Fitting a nanobody to a VapC family toxin

An exposed protein surface that mixes hydrocarbon, charged groups and bare backbone poses a problem of solvation. A binder gains by covering the nonpolar parts, but must compensate the polar groups from which it strips water. The site considered here, mostly near the C-terminal end of a type II toxin-antitoxin system VapC family toxin from Verrucomicrobiae, was such a surface. The binder was a 112-residue nanobody (VHH).

Target sequence: MKVLVDSHIAVWWLDDPSRLSQRAREVIADPANEVFLSAATVWELGLKIAKGKLLMPVDFTDVLREDGFSDLPITVDHANASIHLPRHHGDPFDRLLIAQAIVDDLVLITRDAAMFEYELALLKG

Starting nanobody: EVQLVESGGGLVQAGGSLRLSCVASGITVEDYGLAWYRQPPGNERDWVATIVDDDLRYADSVKGRFTVSRDNAKNTLYLQMNSLEPEDTATYYCWDHENKIWGQGTLVTVSS

Predicted structure:
């Protein structure tokens, strides 16, 4: 399956995978799956590190790539889709992830209940 | 195989109540993100309610009237619908976000 992780899922995978659901750990760890990391997530986490709100190495993207994560760039189609989402969620980073998952037909791994208000493929992280 | 089976629909007068059930097999209602949707006649499916762990969310049109809950021992999701209005007339579906599976639906008709 093709999956997209949100920022909390990515942080937990790096810091403490036991905080993830068993299902999420199994899916991320399975080499048969494609696990994507969005540019939106890299930007969001990078801003938190720069503000001192998240303690992580600045090379966290390279660590995730070494774990087998694939880059997911933000496209114009992703940006346009995010603008037209119903207003269940206000966070621009999370709206981009929802839009990317819909446009690219990815299963978004998340524990944020607000994302479950949208009709898309979700896996409880 | 994942299956979702809705029941409890029927004809009810405005102001009445119904409780819908969604019995799951192949997944556990505790561990999965499940949702209720409804499709009014001739219209698109609309989100109604979601339960993720202890976080309950509702569409504005049903807040205060509908309650989503689950019984883990029976592997069943419930939708308690109170103060029903004719606008609540629809086929109600249970949805599994991970497997992208709908139940067969249960029809609710609210007469004035």
């Amino acid at each position: 399956m093709k999956v997209l992780v949100d920022s909390h899922i990515a942080v937990w995978w790096l810091d403490d995978p036991s905080r993830l659901s068993q299902r999420a750990r199994e899916v991320i760890a399975d080499p048969a799956n494609e696990v994507f990391l969005s540019a939106a997530t890299v930007w969001e986490l990078g801003l938190k590190i720069a503000k001192g709100k998240l303690l992580m190495p600045v090379d966290f993207t390279d660590v995730l790539r070494e774990d087998g994560f694939s880059d997911l760039p933000i496209t114009v189609d992703h940006a346009n889709a995010s603008i037209h989402l119903p207003r269940h969620h206000g966070d621009p980073f999370d709206r981009l992830l929802i839009a990317q998952a819909i446009v690219d037909d990815l299963v978004l791994i998340t524990r944020d209940a607000a994302m479950f208000e949208y009709e898309l493929a979700l896996l409880k992280g | 195989e994942v299956q979702l089976v809705e029941s409890g629909g029927g004809l009810v007068q405005a102001g009445g109540s119904l409780r819908l059930s969604c019995v799951a097999s192949g997944i556990t209602v505790e561990d999965y993100g499940l949702a209720w949707y409804r499709q009014p006649p001739g219209n698109e499916r609309d989100w109604v309610a979601t339960i993720v762990d202890d976080d309950l969310r509702y569409a504005d049109s049903v807040k205060g009237r509908f309650t989503v809950s689950r019984d883990n021992a029976k592997n069943t999701l419930y939708l308690q619908m109170n103060s029903l209005e004719p606008e609540d007339t629809a086929t109600y579906y249970c949805w599994d976000h991970e497997n992208k599976i709908w139940g067969q639906g249960t029809l609710v008709t609210v007469s004035s």

All structures and all effects on binding were computed with a model, and none was measured. Residues were numbered sequentially along each chain, without an antibody numbering scheme. In each round, a script edited the template, meaning the best design so far, and the variant was compared with it. Edits always refer to the nanobody.

Round 1. The edit p.Trp95Lys replaced a CDR3 tryptophan that lay against the target's Glu119. The modelled interface deteriorated sharply, and the starting design remained the template. No reliable pose was obtained, so new contacts could not be assigned. Lysine beside glutamate might seem attractive, but a flexible, charged chain is a poor substitute for a broad indole ring, which may have supported the nanobody's own binding face.

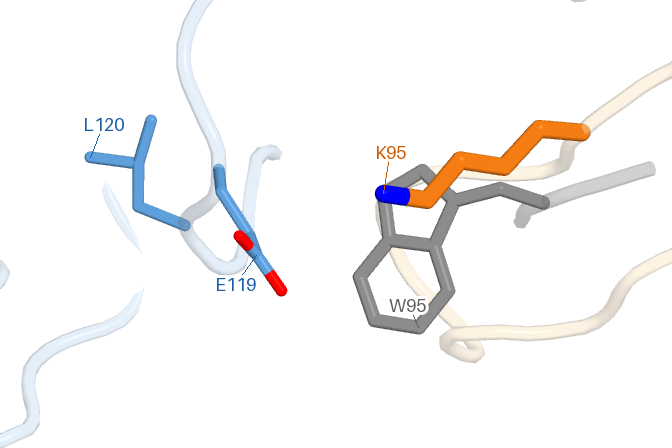
The p.Trp95Lys edit beside target Glu119 and Leu120, with the old side chain in gray, the new one in orange and target residues in blue. Throughout, dashed lines are the polar contacts of just the one model drawn; the text follows the consensus of the predictions, so the two can differ.

Round 2. In CDR2, p.Arg57Leu removed an arginine that rested on the target's Ala113, Ala114 and Glu117 and formed a salt bridge with that glutamate. The variant was a poorer predicted binder and was set aside. Leucine still touched Ala113 and Glu117, but the salt bridge and the Ala114 contact were gone. Arginine probably suited this spot because it offered both a hydrocarbon stem for the alanines and a positive tip for the carboxylate.

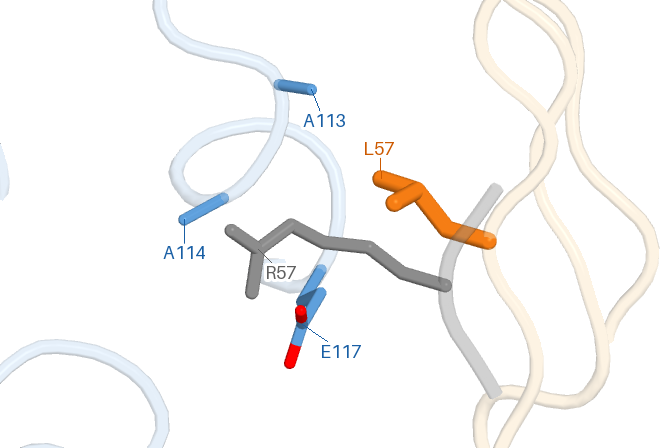
The p.Arg57Leu edit with target Ala113, Ala114 and Glu117.

Round 3. The edits p.Asp55Ala and p.Glu98Gln were made together. Asp55, in CDR2, touched the target's Ala113, while Glu98, in CDR3, formed a salt bridge with target Arg23, lay against Leu123 and shared a main-chain hydrogen bond with Leu122. Predicted binding fell steeply, and neither edit was kept. The model could not place the variant with confidence. Each edit removed a negative charge without adding appreciable nonpolar surface, but their effects could not be separated.

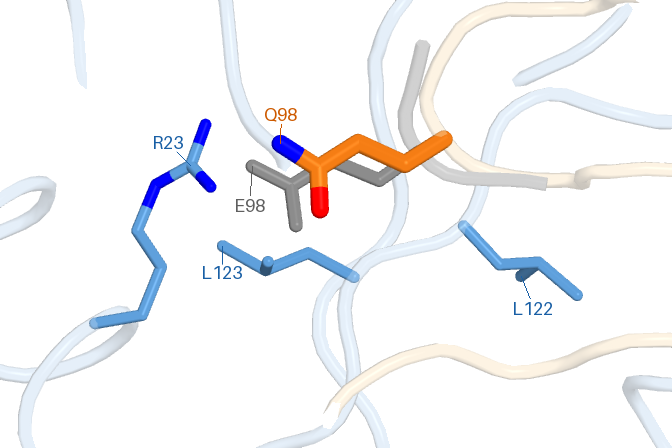
The p.Glu98Gln edit with target Arg23, Leu122 and Leu123.

Round 4. Here p.Val52Phe was paired with p.Glu98Gln. Val52 of CDR2 sat among the target's Ala113, Phe116 and Lys124, and Glu98 made the contacts with Arg23, Leu122 and Leu123 just described. The pair gave a much poorer predicted binder and was discarded. No dependable pose emerged. A phenyl ring may have crowded the space that valine filled, although the glutamine, shared with the previous round, could equally have been responsible.

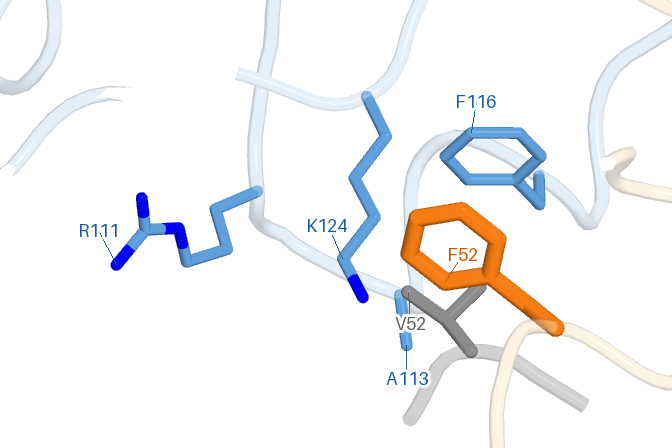
The p.Val52Phe edit with target Arg111, Ala113, Phe116 and Lys124.

Round 5. The single edit p.Glu98Lys reversed the charge of the CDR3 residue paired with the target's Arg23. The modelled interface deteriorated severely, leaving the template unchanged. Without a trustworthy pose, the explanation rested on general chemistry: a positive side chain near Arg23 would be expected to turn attraction into repulsion. This argued against lysine at the position, without establishing that a negative charge was required.

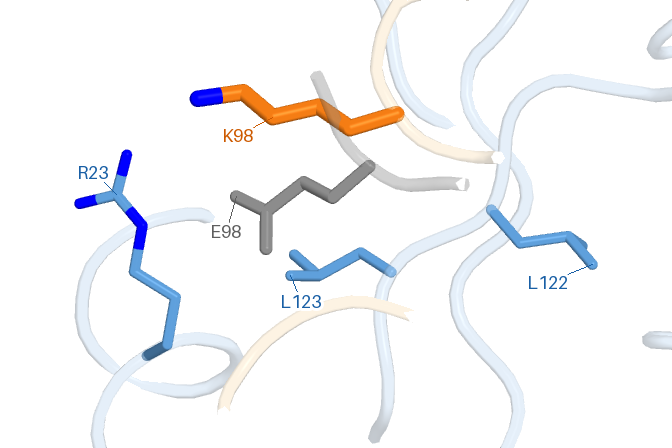
The p.Glu98Lys edit with target Arg23, Leu122 and Leu123.

Round 6. With p.Val52Met, a longer, unbranched side chain replaced the valine lying against the target's Ala113, Phe116 and Lys124. The result was a poorer predicted binder, which was not retained. Methionine reached the same target residues, while the nanobody's nearby Thr50 lost its hydrogen bond to the backbone of Phe116. The extra length apparently found no new partner and may have nudged CDR2 out of position.

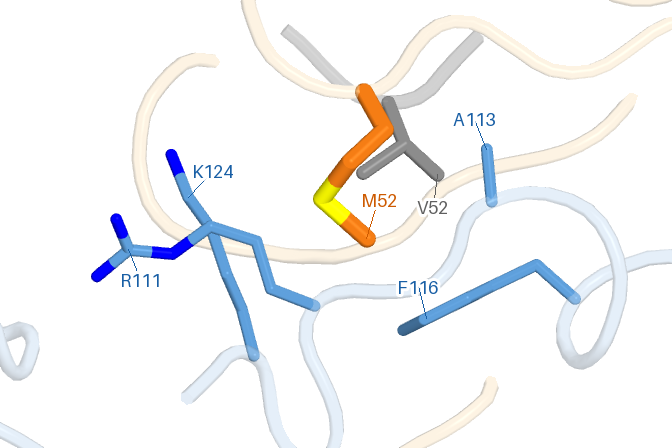
The p.Val52Met edit with target Arg111, Ala113, Phe116 and Lys124.

Round 7. This round combined p.Asp53Gln and p.Trp95Ile. Asp53, in CDR2, lay against the target's Lys124 and formed a salt bridge with it, and Trp95 touched target Glu119. The modelled interface deteriorated greatly, and both edits were dropped. The variant's placement was too uncertain to read contacts from it. Losing the charge pair, losing the large ring, or both could have accounted for the result.

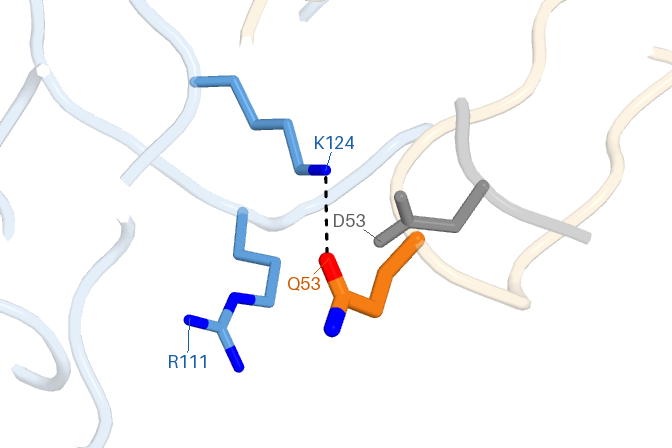
The p.Asp53Gln edit with target Arg111 and Lys124.

Round 8. In CDR1, p.Glu30Ile altered a residue that hydrogen-bonded through its backbone to the target's Lys124. Predicted binding was essentially unchanged, so the starting design stayed as the template. Isoleucine made the same hydrogen bond. Because the interaction belonged to the main chain, even a switch from a charged to a nonpolar side chain seemed to matter little.

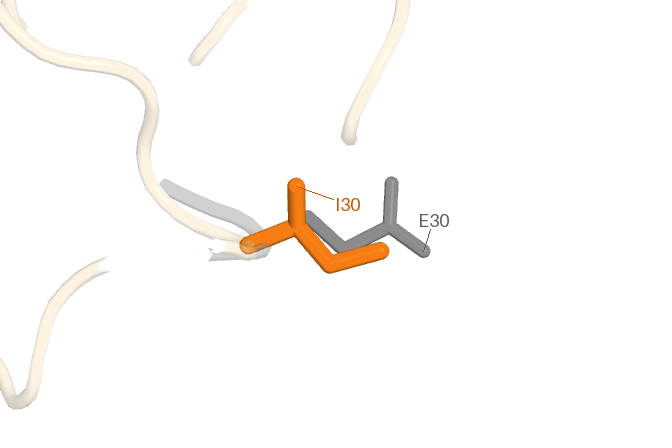
The p.Glu30Ile edit, with no target residue near enough to be drawn.

Round 9. The edit p.Tyr32Glu placed an acid in CDR1 where a tyrosine had only grazed the target's Arg23. The modelled interface improved, and this variant became the template. Glu32 made no more than a glancing contact with target Lys124, so direct contacts did not explain the gain. Longer-range attraction to the positive Arg23 and Lys124 was one plausible cause.

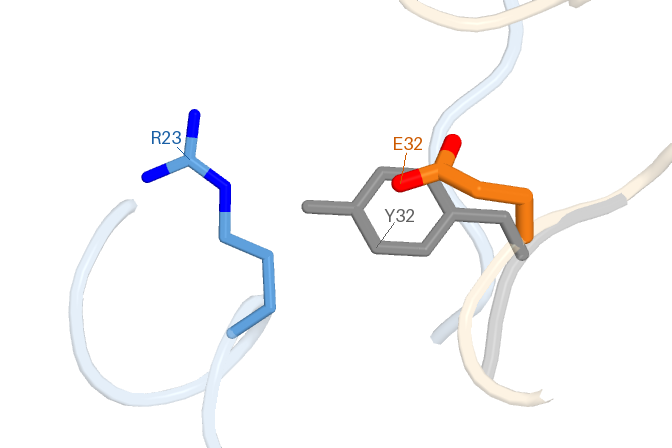
The p.Tyr32Glu edit with target Arg23.

Round 10. On the template carrying Glu32, p.Glu98Tyr replaced the CDR3 glutamate that paired with the target's Arg23, touched Leu123 and hydrogen-bonded to the main chain of Leu122. The variant was a better predicted binder and was carried forward. Tyr98 kept the main-chain bond and lay against target Met1, Arg23, Val107, Leu122 and Leu123. Meanwhile, the nanobody's Glu32 formed a salt bridge with Arg23. The likely advantage was a division of labor, in which the ring covered a largely nonpolar patch while CDR1 supplied the countercharge. Whether tyrosine would have helped without Glu32 was not tested.

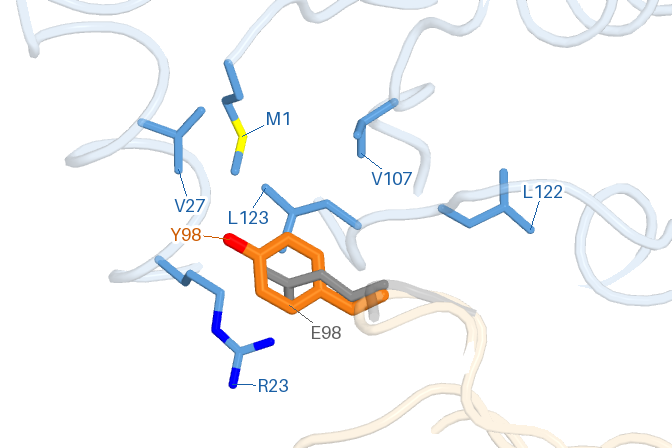
The p.Glu98Tyr edit with target Met1, Arg23, Val27, Val107, Leu122 and Leu123.

Round 11. The edit p.His97Pro changed a well-connected CDR3 residue. His97 hydrogen-bonded to the backbone of the target's Phe116 and Leu120, rested on Phe116 and Leu122, and shared a main-chain hydrogen bond with Leu122. The modelled interface improved, and Pro97 entered the template. Proline retained the nonpolar contacts and the main-chain bond, presumably through its carbonyl oxygen. The histidine's other hydrogen bonds disappeared, as did the contacts of nanobody Trp95 with target Glu119 and of nanobody Lys100 with target Ala121. A stiffer loop and a nonpolar ring that was easier to bury may have outweighed these losses.

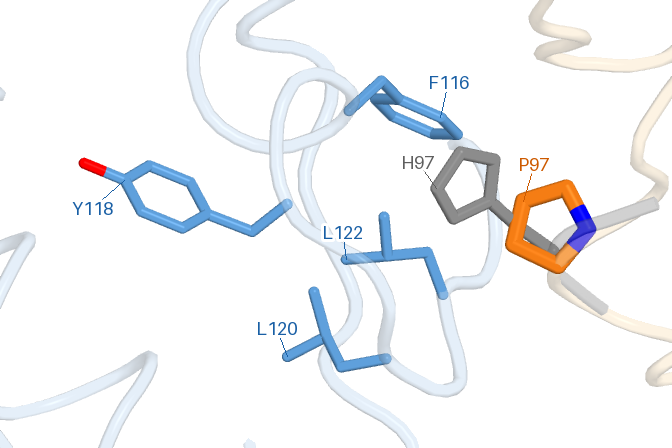
The p.His97Pro edit with target Phe116, Tyr118, Leu120 and Leu122.

Round 12. The edits p.Thr50Gln and p.Pro97Ser were applied together. Thr50, in CDR2, touched the target's Phe116 and hydrogen-bonded to its backbone, while Pro97 lay on Phe116 and Leu122 and kept the main-chain bond to the latter. A far poorer predicted binder resulted, and the template stood. The model found no convincing arrangement of the complex. Both edits put more polar groups beside a phenyl ring, and serine also loosened the loop, but neither could be singled out.

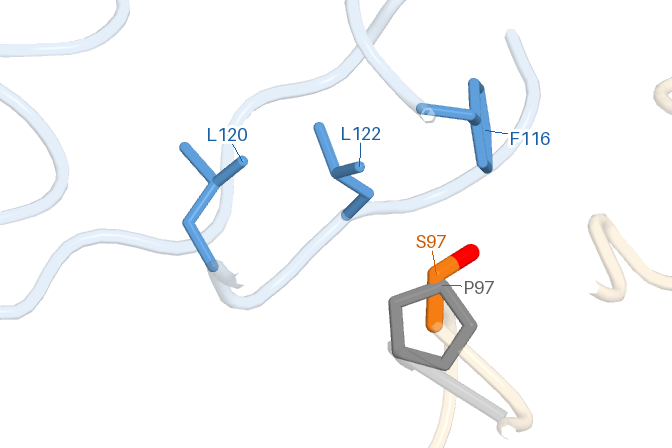
The p.Pro97Ser edit, laid onto the earlier design's pose, with target Phe116, Leu120 and Leu122.

Round 13. Here p.Gly33Pro accompanied p.Thr50Val. Gly33, in CDR1, scarcely reached the target's Phe116 and Lys124, whereas Thr50 contacted both Phe116 and its backbone. Together the edits improved the modelled interface, and both joined the template. Pro33 settled against Phe116 and Lys124, Val50 kept the contact with Phe116 without the hydrogen bond, and nanobody Lys100 again touched target Ala121. Proline filled space that glycine had left empty, and valine preserved threonine's shape without its hydroxyl. A snugger nonpolar rim around Phe116 was the likely benefit, though the credit belonged to the pair.

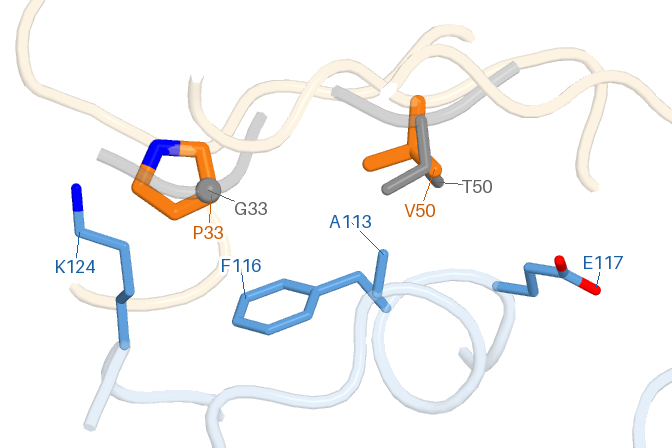
The p.Thr50Val and p.Gly33Pro edits with target Ala113, Phe116, Glu117 and Lys124.

Round 14. Within CDR2, p.Val50Leu was combined with p.Arg57Phe. Val50 touched the target's Phe116, and Arg57 stretched across Ala113 and Ala114 to its salt bridge with Glu117. The modelled interface deteriorated drastically, and the pair was rejected. No credible pose was available for inspection. Loss of the salt bridge fitted the result of round 2, but the larger leucine may also have crowded Phe116.

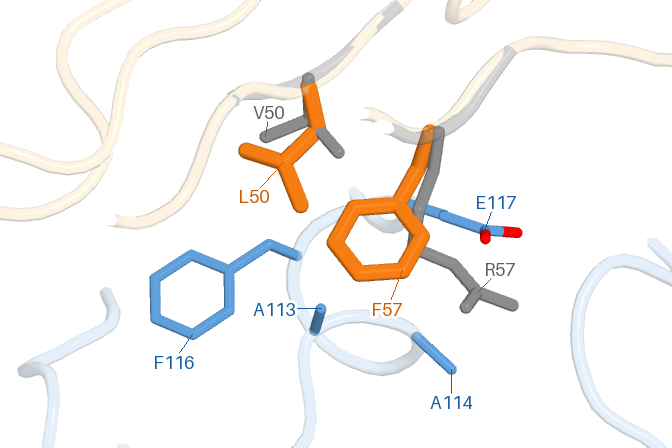
The p.Arg57Phe and p.Val50Leu edits, laid onto the earlier design's pose, with target Ala113, Ala114, Phe116 and Glu117.

Round 15. The edit p.Asp31Asn neutralized a CDR1 residue that only brushed the target's Lys124. The modelled interface held about level, and the template kept its aspartate. Asparagine was just as peripheral, which suggested that charge at this position contributed little.

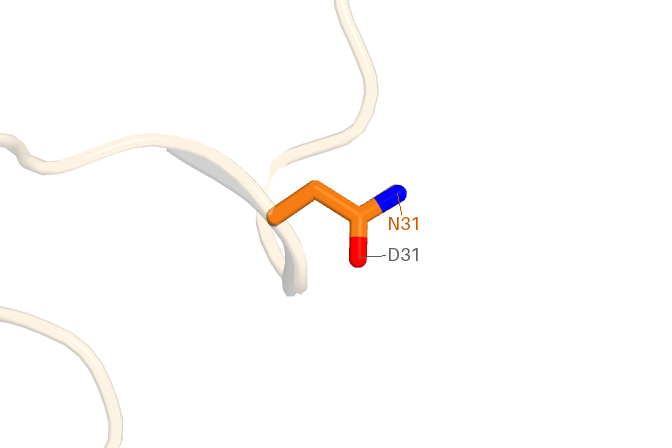
The p.Asp31Asn edit, with no target residue within drawing range.

Round 16. At the same position on the fringe of target Lys124, p.Asp31Glu kept the charge and lengthened the side chain. The variant was a comparable predicted binder and was not adopted. Glu31 made a backbone hydrogen bond to Lys124, but such an exposed bond may have been worth little more than the bond to water that it replaced.

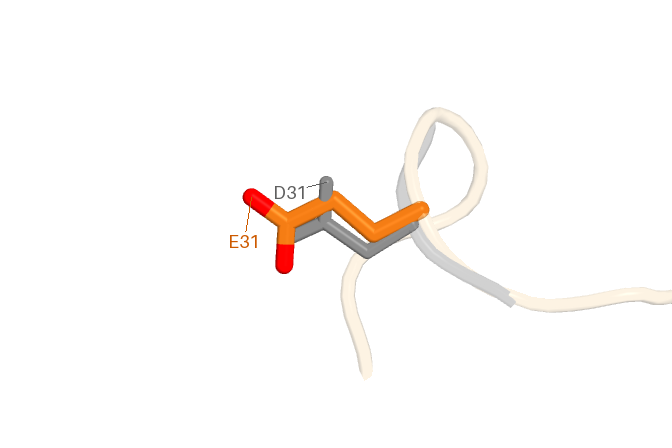
The p.Asp31Glu edit, with no target residue close enough to appear.

Round 17. In CDR3, p.Tyr98Leu exchanged the ring that, in this template, covered the target's Met1, Arg23, Leu122 and Leu123. The modelled interface deteriorated, so tyrosine stayed. Leucine preserved the main-chain bond to Leu122 and touched Arg23 and Leu123, but no longer lay against Met1 or Leu122. Nonpolar character alone appeared insufficient, and the reach and flat face of the ring probably mattered.

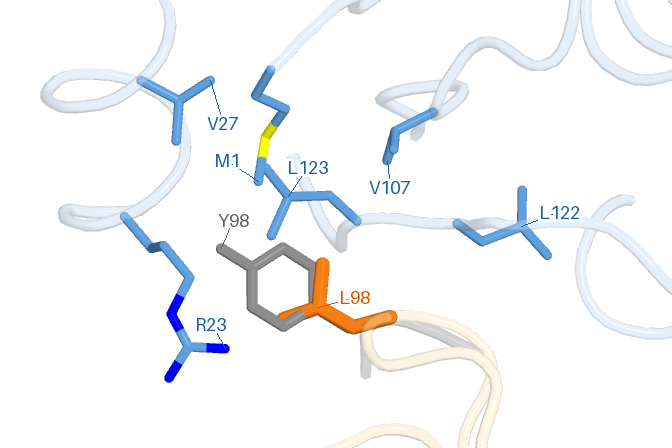
The p.Tyr98Leu edit with target Met1, Arg23, Val27, Val107, Leu122 and Leu123.

The best design overall was the template from round 13, carrying p.Tyr32Glu, p.Gly33Pro, p.Thr50Val, p.His97Pro and p.Glu98Tyr. It was a far better predicted binder than the starting nanobody, and its interface was modelled with confidence.

Final nanobody: EVQLVESGGGLVQAGGSLRLSCVASGITVEDEPLAWYRQPPGNERDWVAVIVDDDLRYADSVKGRFTVSRDNAKNTLYLQMNSLEPEDTATYYCWDPYNKIWGQGTLVTVSS

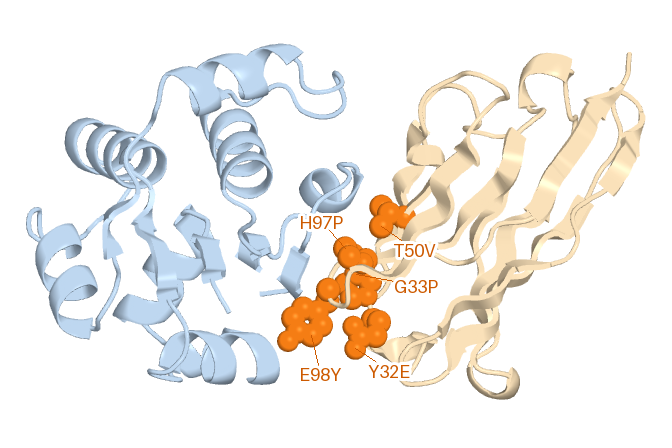
The whole final complex, with the target in pale blue, the nanobody in pale orange and the side chains that differ from the start as orange spheres.

For this target, the predictions favored compact nonpolar side chains around Phe116, supplied by the nanobody's Pro33, Val50, Val52 and Pro97. They favored a broad aromatic residue at nanobody position 98, spanning target Met1, Arg23 and Leu123, with the main chain at positions 97 and 98 hydrogen-bonded to target Leu122. Complementary charges bordered this core: nanobody Glu32 met target Arg23, Asp53 met Lys124, and Arg57 met Glu117. The framework completed the interface, with nanobody Tyr37 and Trp102 at target Glu119 and nanobody Trp47 at target His88 and Glu117, although these residues were never varied.

Nanobody positions 30 and 31 tolerated the edits tried. The predictions argued against lysine at 95 or 98, leucine in place of Arg57 or Tyr98, and a longer side chain at 52. Larger residues at 50, serine at 97, glutamine at 98 and removal of the acids at 53 or 55 were suspect, but only on the evidence of paired edits. Overall, the model favored a close nonpolar fit with matched charges at its edge, even where that meant giving up side-chain hydrogen bonds.